# A minibinder on the charged helical face of a ferritin-like protein

The target was a ferritin-like domain-containing protein from Sphingobacteriales: MPTKTKTTEKQAAGRSPEAESALKELFLDEMKDIYWAEQHLVKALPKMMKNATSDELKKTIEEHLGQTENQVARLERAFESIGEKAKAVKCEAMDGLLKEADELMKETDKGTEVRDVAIISAAQKVEHYEIASYGTLHALATTLGFTEAAELLKETLEEEKTADQLLSEAAVTINEAALQETN

The starting design was a minibinder of 67 residues: DDDDDDDDDDDLLRLLDMMDDPENYEEVYRLLMEQVGNEDIDEDDYRIYRILARMIERYIEQVARNQ

Computed backbone of the complex, before any changes:
């Protein structure tokens, strides 16, 4: 057998130390980004809950608030599992989404089902940002061999998918109630 | 036309506004824990206040670790 021939750059690039280091840095940057996002969502969800009119929506938001608190702690465990300190770095996307949520609540009347429609709209945009983020983080953690972090991130991904589905279900009832809203 | 529930919502929203600036966290934490100790507190508000208090605890611990 001849001496080991040089592996093609494409196959070796998936395992090179430089590529792995760059990929880990991207993963960590996005972990810090979502950590900031989750912390700020913990503050935003009570505001949405208190602005909501329908008991169904209030309960849905309250349950997600409890999940979000757990998800912050789960992120801290994910950082620890890879030997990194949890650190938050401003998430511009979530900051923008939460500002839009505030504007929608201000622009709709208190005590109306139309405000509930607006809250669901804002909340679902937040959930889809989180679904995309955790989907990316889970895939990166898996590729990098961070098995414990990958499992923790997947748990949150599934919770966010469920939260989005619950909001879609609430929207059916609440959108209809908004059309039939009386004085 | 609404009842006294509006006053409770104003208190929470004011605390949340204060939390926009981490310099307020010590004062907010004190106020949150005061509300948690209130025997008349609504169950939903109790859960919210506890969660916010833990968020502040995590922030303070994180800052201390960065010292």
């Amino acid at each position: 057998m001849p001496t080991k021939t040089k592996t093609t750059e494409k196959q070796a690039a998936g395992r090179s130390p430089e590529a792995e280091s760059a990929l880990k840095e991207l993963f960590l940057d996005e972990m810090k980004d979502i950590y900031w996002a989750e912390q700020h969502l913990v503050k935003a969800l009570p505001k949405m809950m208190k602005n909501a009119t329908s008991d169904e929506l209030k309960k849905t938001i309250e349950e997600h608030l409890g999940q979000t608190e757990n998800q912050v702690a789960r992120l801290e465990r994910a950082f620890e599992s890879i030997g990194e300190k949890a650190k938050a770095v401003k998430c511009e996307a979530m900051d923008g989404l939460l500002k839009e949520a505030d504007e929608l609540m201000k622009e709709t009347d208190k005590g109306t089902e139309v405000r509930d429609v607006a809250i669901i709209s804002a909340a679902q945009k937040v959930e889809h940002y989180e679904i995309a983020s955790y989907g990316t983080l889970h895939a990166l953690a898996t590729t990098l061999g961070f098995t414990e972090a990958a499992e923790l991130l997947k748990e949150t991904l599934e919770e966010e998918k469920t939260a989005d589905q619950l909001l879609s279900e609430a929207a059916v009832t609440i959108n209809e109630a908004a059309l039939q809203e009386t004085n | 036309d609404d009842d006294d529930d509006d006053d409770d919502d104003d208190d929470l929203l004011r605390l949340l506004d204060m939390m926009d600036d981490p310099e307020n966290y010590e004062e907010v934490y004190r106020l949150l824990m005061e509300q948690v100790g209130n025997e008349d507190i609504d169950e939903d508000d109790y859960r919210i206040y506890r969660i916010l208090a833990r968020m502040i605890e995590r922030y303070i611990e994180q800052v201390a670790r960065n010292q």

The site lay mainly on target helices, where the nonpolar P46, M49 and L65 sat among lysines (K43, K47, K50) and glutamates (E62, E69, E76). The binder's first helix laid leucines and a methionine along the lysines. Its third helix covered the nonpolar patch with I48 and I51 and offered arginines to the glutamates.

All structures and effects on binding described here were computational predictions, and none was measured. Each design was made from the best design so far, and its mutations were carried forward only where stated.

## The two ends of the third helix

The M55A+Y59W variant, set against the starting design, was predicted to be a stronger binder. On the third helix, M55 had rested against target V42 and K43, whereas alanine only grazed V42 and E69. Binder Y59 had lacked a steady partner, but the larger tryptophan reached target Q39 and K43. Elsewhere, binder D20 gained a salt bridge to target K43, while binder L52 and R58 settled against target P46 and A73, respectively. The smaller residue may have made room for the larger, though their contributions could not be separated. Both were kept.

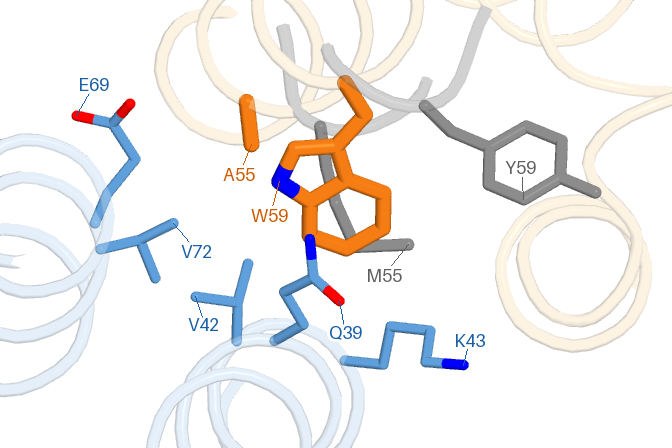
M55A+Y59W beside target Q39, V42, K43, E69 and V72, with old side chains in gray, new ones in orange and target residues in blue. These views use one predicted model apiece and draw its polar contacts as dashes; the text follows the consensus of the predictions, so the two can differ.

Bearing D44E, the binder was computed to bind more strongly. Near the start of the third helix, aspartate had touched target M49 but lain close to the like charge of target E62. Glutamate preserved the M49 contact and formed salt bridges with target K50 and K58. Its extra methylene probably brought the carboxylate within reach of these lysines. Although binder W59 left target K43, and binder R65 lost a backbone hydrogen bond with target K85, the mutation was carried forward.

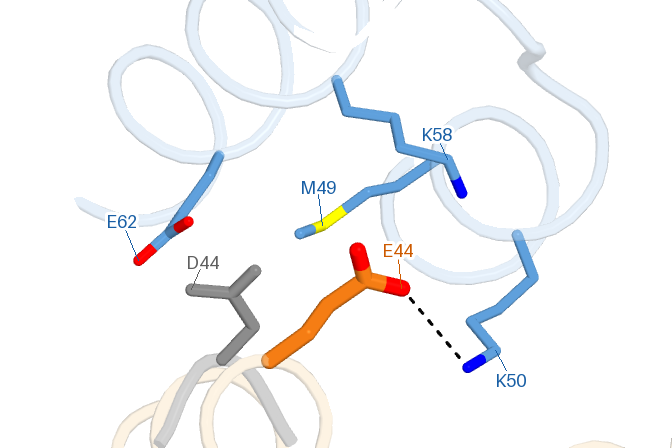
D44E with target M49, K50, K58 and E62.

If tested, D2F+E44Q+R54Q+N66L would be expected to fall behind the best design so far. Binder Q44 stayed against target M49 but offered only a hydrogen bond to K58 in place of the lysine salt bridges, and binder Q54 lost the ionic pairing with target E69. Leucine at binder position 66 could not reproduce asparagine's hydrogen bond to the target A86 backbone. F2, in the binder's opening loop, found no steady partner. Any of the polar losses could have contributed.

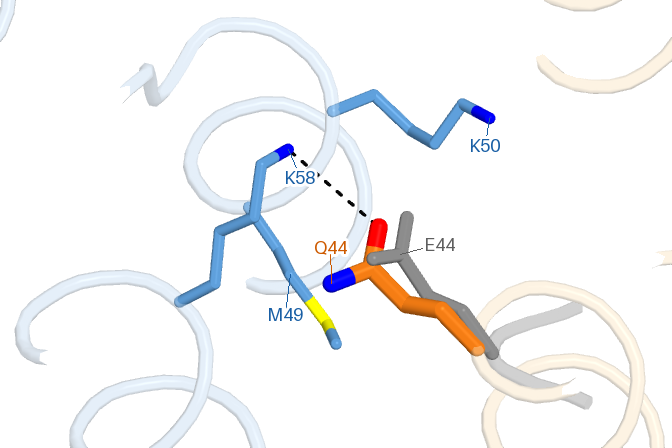
E44Q with target M49, K50 and K58.

## Salt bridges around the nonpolar patch

With D9S+R47Q+I48M+R65E, the modelled binder held the target less firmly. Binder S9 and Q47 gave up salt bridges to target K50 and E62, respectively, while M48 covered target P46, M49 and K50 as isoleucine had. Binder E65 gained a bridge to target K85, but binder R58 lost its hold on target E69 and A73, and binder N66 its bond to target A86. The new peripheral pairing apparently could not repay the combined losses.

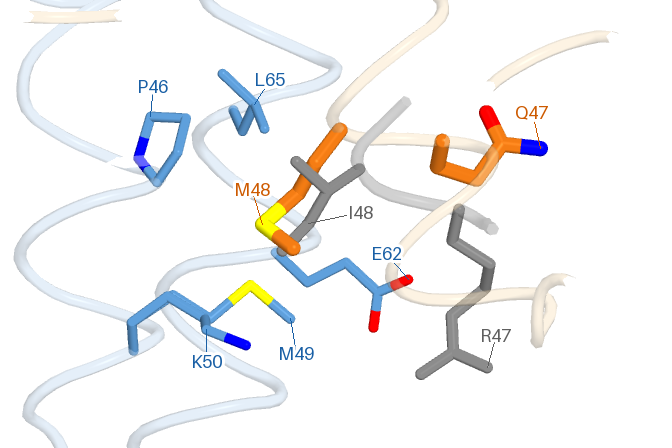
I48M and R47Q with target P46, M49, K50, E62 and L65.

The D45E variant seemed, in the prediction, to bind less strongly than the best design so far. Either acid at this third-helix position formed a salt bridge with target K50, but with glutamate there, the neighbouring binder E44 lost its own bridge to that lysine. The longer side chain may have disturbed an arrangement in which adjacent acids shared a partner.

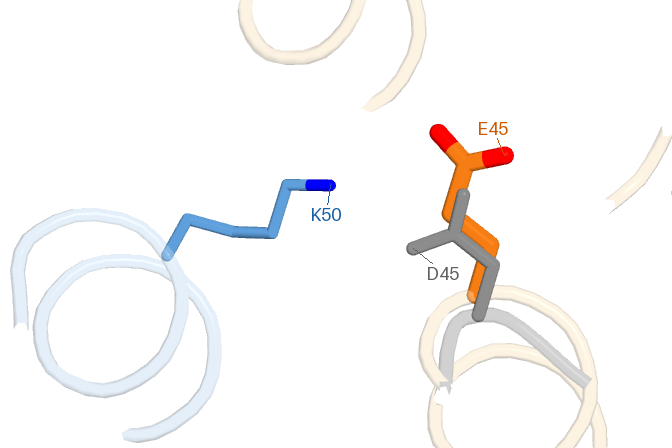
D45E with target K50.

For R58Y, the computed consequence was much weaker binding. Further along the third helix, arginine had paired with target E69 and leaned on A73. Tyrosine instead lay against target Y35 and E76 and hydrogen-bonded to them, while binder I51 lost contact with target E69. In this setting, the new bonds seemed a poor exchange for the interactions around E69.

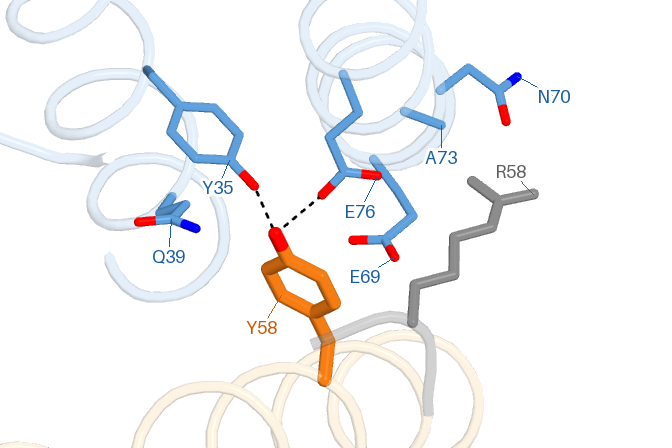
R58Y with target Y35, Q39, E69, N70, A73 and E76.

The R47K+N66Q variant, compared with the best design so far, was a weaker binder by prediction. Lysine preserved arginine's contact and salt bridge with target E62. At the far end of the same binder helix, N66 had touched target K85 and bonded to the backbone of A86, whereas glutamine made no lasting contact. Release of this target loop was the more visible explanation, although neither mutation was examined alone.

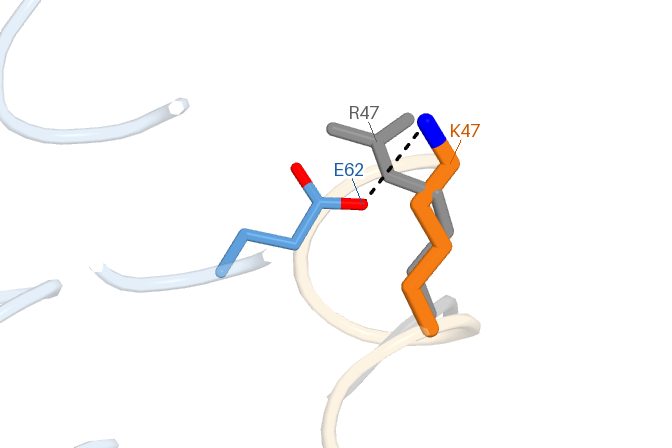
R47K with target E62.

## The middle of the third helix and the flanking first helix

Carrying E44A+A55W, the binder was predicted to bind far less strongly. Alanine at position 44 surrendered the contact with target M49 and the bridges to K50 and K58. Binder W55 lodged against target Q39 and V42 and bonded to the Q39 backbone, but binder W59 lost those same partners, suggesting that the rings competed for one surface. Binder L52 also left target P46, and a new backbone hydrogen bond between binder M19 and target K43 did not make up the difference.

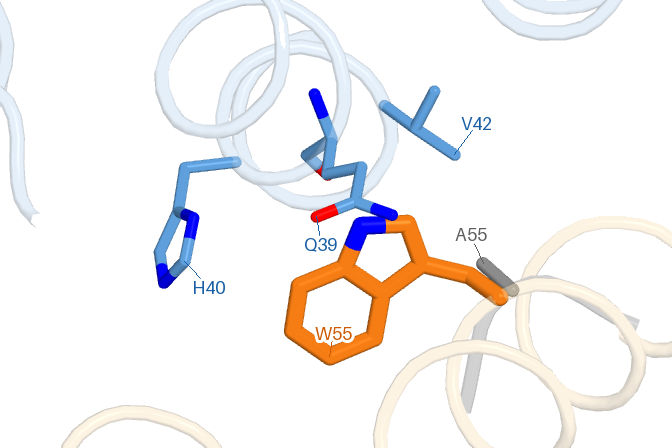
A55W with target Q39, H40 and V42, the old binder laid onto the new pose.

In a test, I56V would be expected to come out ahead of the best design so far. Neither isoleucine nor the smaller valine at this third-helix position touched the target consistently, so the contacts did not explain the gain. The mutation was kept.

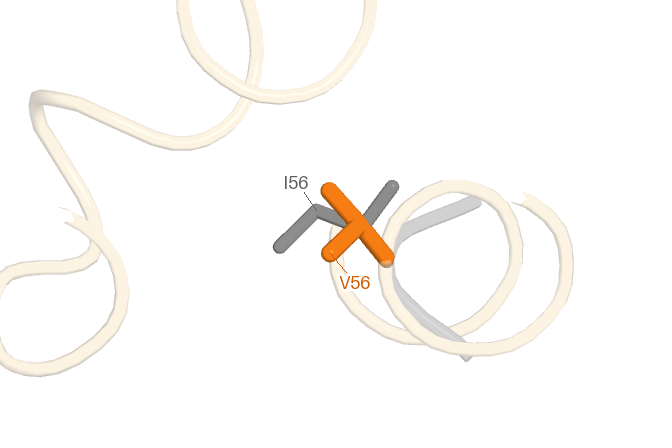
I56V, with no target residue close enough to be drawn.

With L16I+E23A, the binder held the target about as firmly in the model. On the first helix, isoleucine lay against target K43 as leucine had, and position 23 on the second helix had no steady contact in either form. Binder N66 gained contact with target K85 while binder I51 lost it with target E69. Neither mutation was retained.

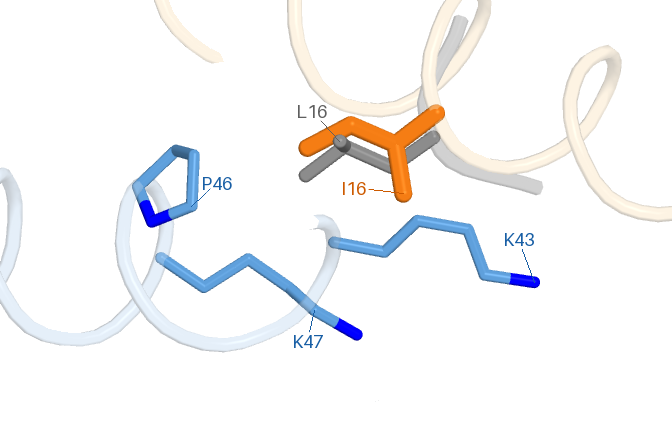
L16I with target K43, P46 and K47.

The R58D variant appeared by computation to bind far less strongly than the best design so far. Arginine had supplied a salt bridge to target E69, a hydrogen bond to its backbone and contact with A73. Aspartate lost all of these and placed a negative charge near target E76. Lost attraction and added repulsion probably both mattered in this sequence background.

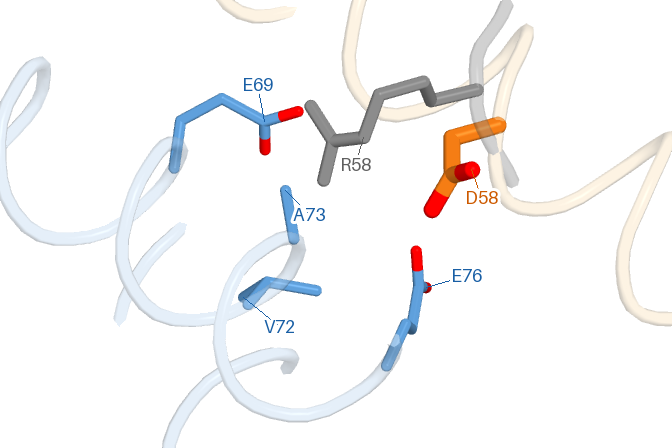
R58D with target E69, V72, A73 and E76.

For M19Q+D20K, on the first helix, the predicted result was a large loss of binding. Glutamine preserved methionine's contact with target K43 and added a hydrogen bond. The charge reversal at position 20, however, broke the bridge to K43 and put a lysine near target K47, although it found a partner in target D102. Binder E44 also lost its lysine bridges and approached target E62, against which binder R47 no longer rested. New contacts from binder L52 and W59 to target K43 and H40 apparently could not offset this wider disturbance of charge pairing.

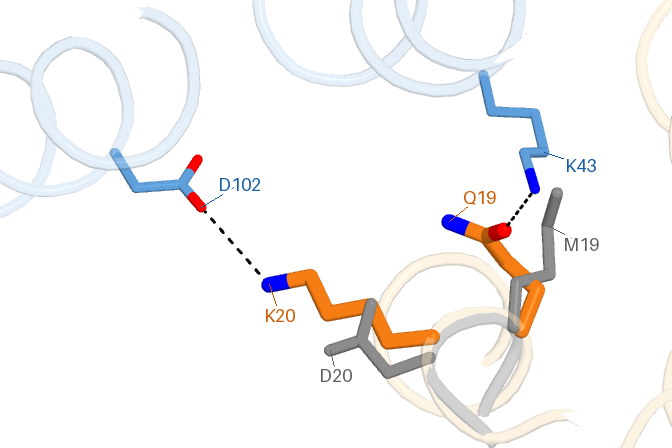
M19Q+D20K with target K43 and D102, the old binder laid onto the new pose.

## Opposite target K50 and E76

The D45N variant, set against the best design so far, was predicted to be a roughly equivalent binder. Asparagine replaced the salt bridge to target K50 with a hydrogen bond, while binder I51 and R54 lost close contact with target E69. Taken with D45E, this suggested that length mattered more than charge at position 45. Aspartate was retained.

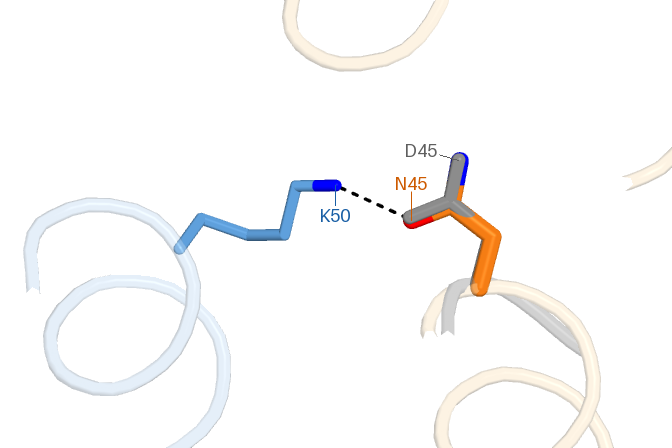
D45N with target K50.

Bearing Q62I, the binder bound with essentially unchanged computed strength. Late in the third helix, isoleucine lay against target E76 as glutamine had. Binder R58, W59 and N66 gained contacts with target E76, V72 and K85, respectively, while binder I48, A55 and W59 lost those with target K50, E69 and V42. The exchanges seemed to balance, and the mutation was not kept.

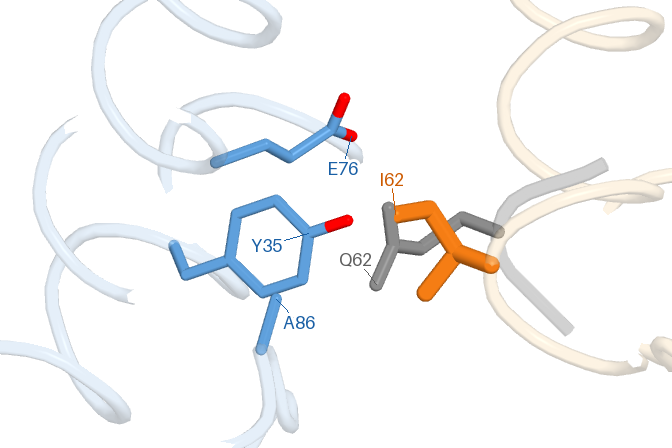
Q62I with target Y35, E76 and A86.

If tested, D10A+D11E+R58D+Q62V would be expected to surpass the best design so far. Positions 10 and 11 on the first helix had no stable target contact before or after, and valine took over glutamine's contact with target E76. Binder D58 again forfeited arginine's interactions with target E69 and A73 and sat near the like charge of E76. Binder N66 gained contact with target K85, and binder A55 drew away from target E69.

These contacts did not explain the improvement. Because R58D alone had been strongly unfavourable, its effect apparently depended on the accompanying mutations, none of which could be credited individually. All four were carried forward.

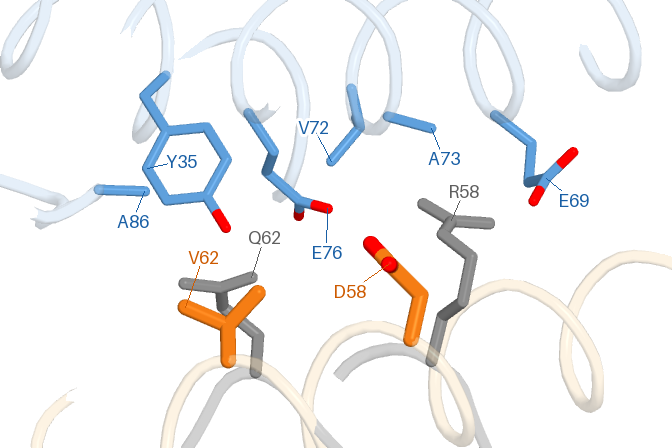
R58D and Q62V with target Y35, E69, V72, A73, E76 and A86.

## The lysine-rich flank and the rim

With L16I alone, the binder was modelled as holding the target about as firmly. Leucine had lain along target K43 and K47, and isoleucine kept these contacts and added P46, while binder D5 reached target K110. Either branched hydrocarbon seemed to suit the nonpolar stems of the lysines, and leucine stayed.

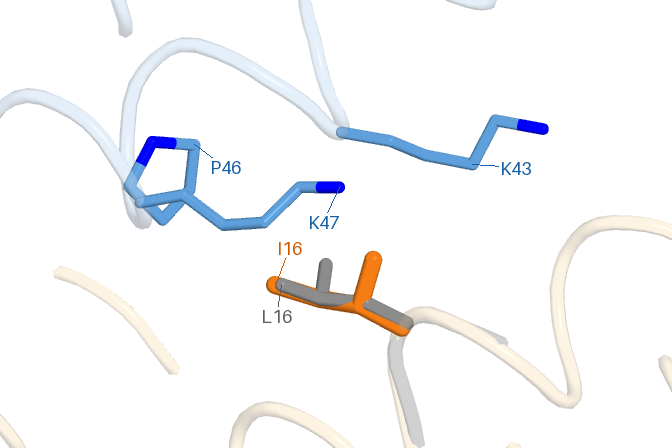
L16I with target K43, P46 and K47.

The D6A+V63Y variant seemed, as predicted, to bind about as strongly as the best design so far. Neither position, on the first and third helices respectively, engaged the target steadily before or after mutation. Binder N66 lost a backbone hydrogen bond with target K85 at no evident cost. The pair was not adopted.

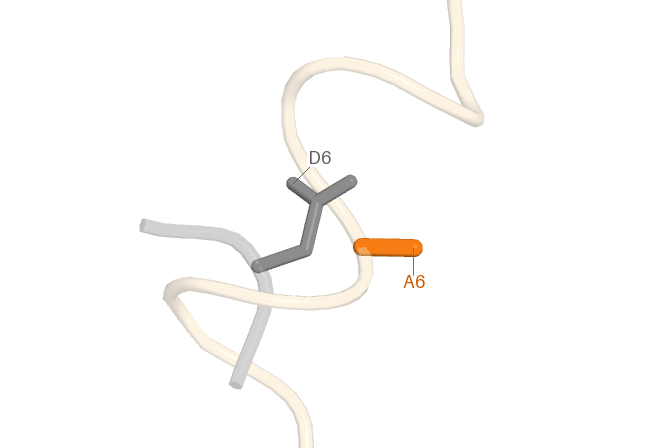
D6A, with no target residue close enough to be drawn.

For E44R+A55I, the computed effect was weaker binding. Binder R44 still touched target M49 but paired with E62 instead of K50 and K58. Binder I55 pressed on target Q39 and V42, where alanine had only brushed the surface. The binder shifted, gaining a salt bridge from its R50 to target E69, a hydrogen bond from W59 to target Q39 and a backbone bond between L16 and target K43. Its R47, I51 and L52 lost close contact with target E62, G66 and P46, respectively. Either the reversed charge or the added bulk could have unseated the helix.

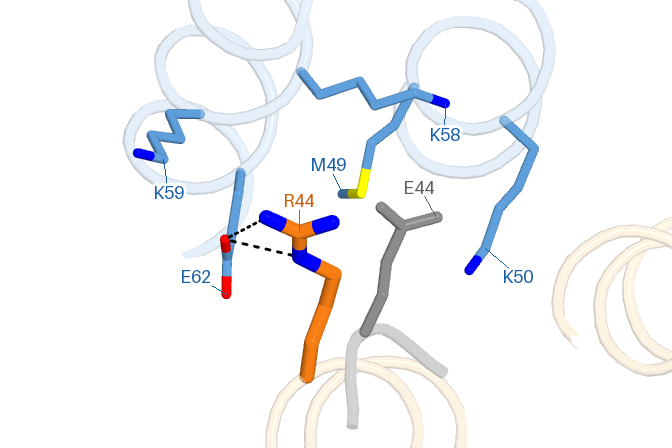
E44R with target M49, K50, K58, K59 and E62.

## What the target asked of a binder

The best design overall carried D10A+D11E+D44E+M55A+I56V+R58D+Y59W+Q62V. It was predicted to bind far better than the starting design, with a confidently modelled interface.

Its sequence was: DDDDDDDDDAELLRLLDMMDDPENYEEVYRLLMEQVGNEDIDEEDYRIYRILARAVEDWIEVVARNQ

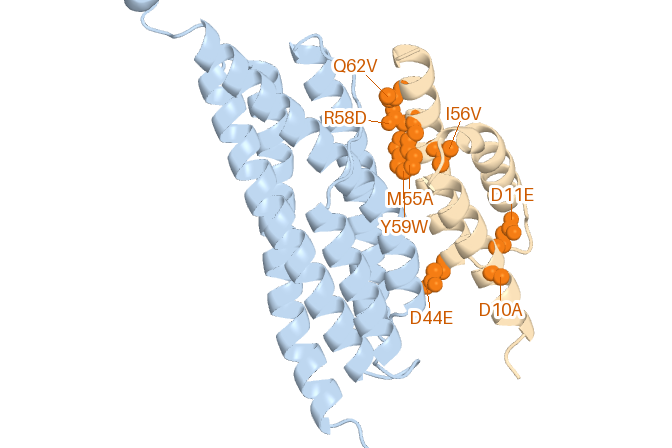
The whole final complex, with the target in pale blue, the binder in pale orange and side chains that differ from the start as orange spheres.

The predictions favoured a nonpolar centre, with binder I48, I51 and L52 covering the region around target P46, M49 and L65, and binder L12, L13, L16 and M19 lying along the target's lysines. They also favoured a small residue at binder position 55 together with tryptophan at 59, whose ring met target Q39, V42 and V72.

Around this centre, the preferred designs largely matched the target's charges. Glutamate at binder position 44, reaching target K50 and K58, had the clearest support. The better designs also retained acids at binder positions 9 and 20 for target K50 and K43, arginines at 47 and 54 for target E62 and E69, and asparagine at 66 for the target loop at K85 and A86, although this evidence came from combined mutations. Binder position 45 accepted a short polar side chain, either aspartate or asparagine.

The predictions disfavoured glutamate at binder position 45, as well as designs that removed the acid at 44, reversed the charge at 20, placed bulk at 55 beside W59 or replaced N66. Exchanging binder R58 alone for tyrosine or aspartate was very costly, yet aspartate appeared there in the best design, so that position had to be judged together with the rest of the sequence.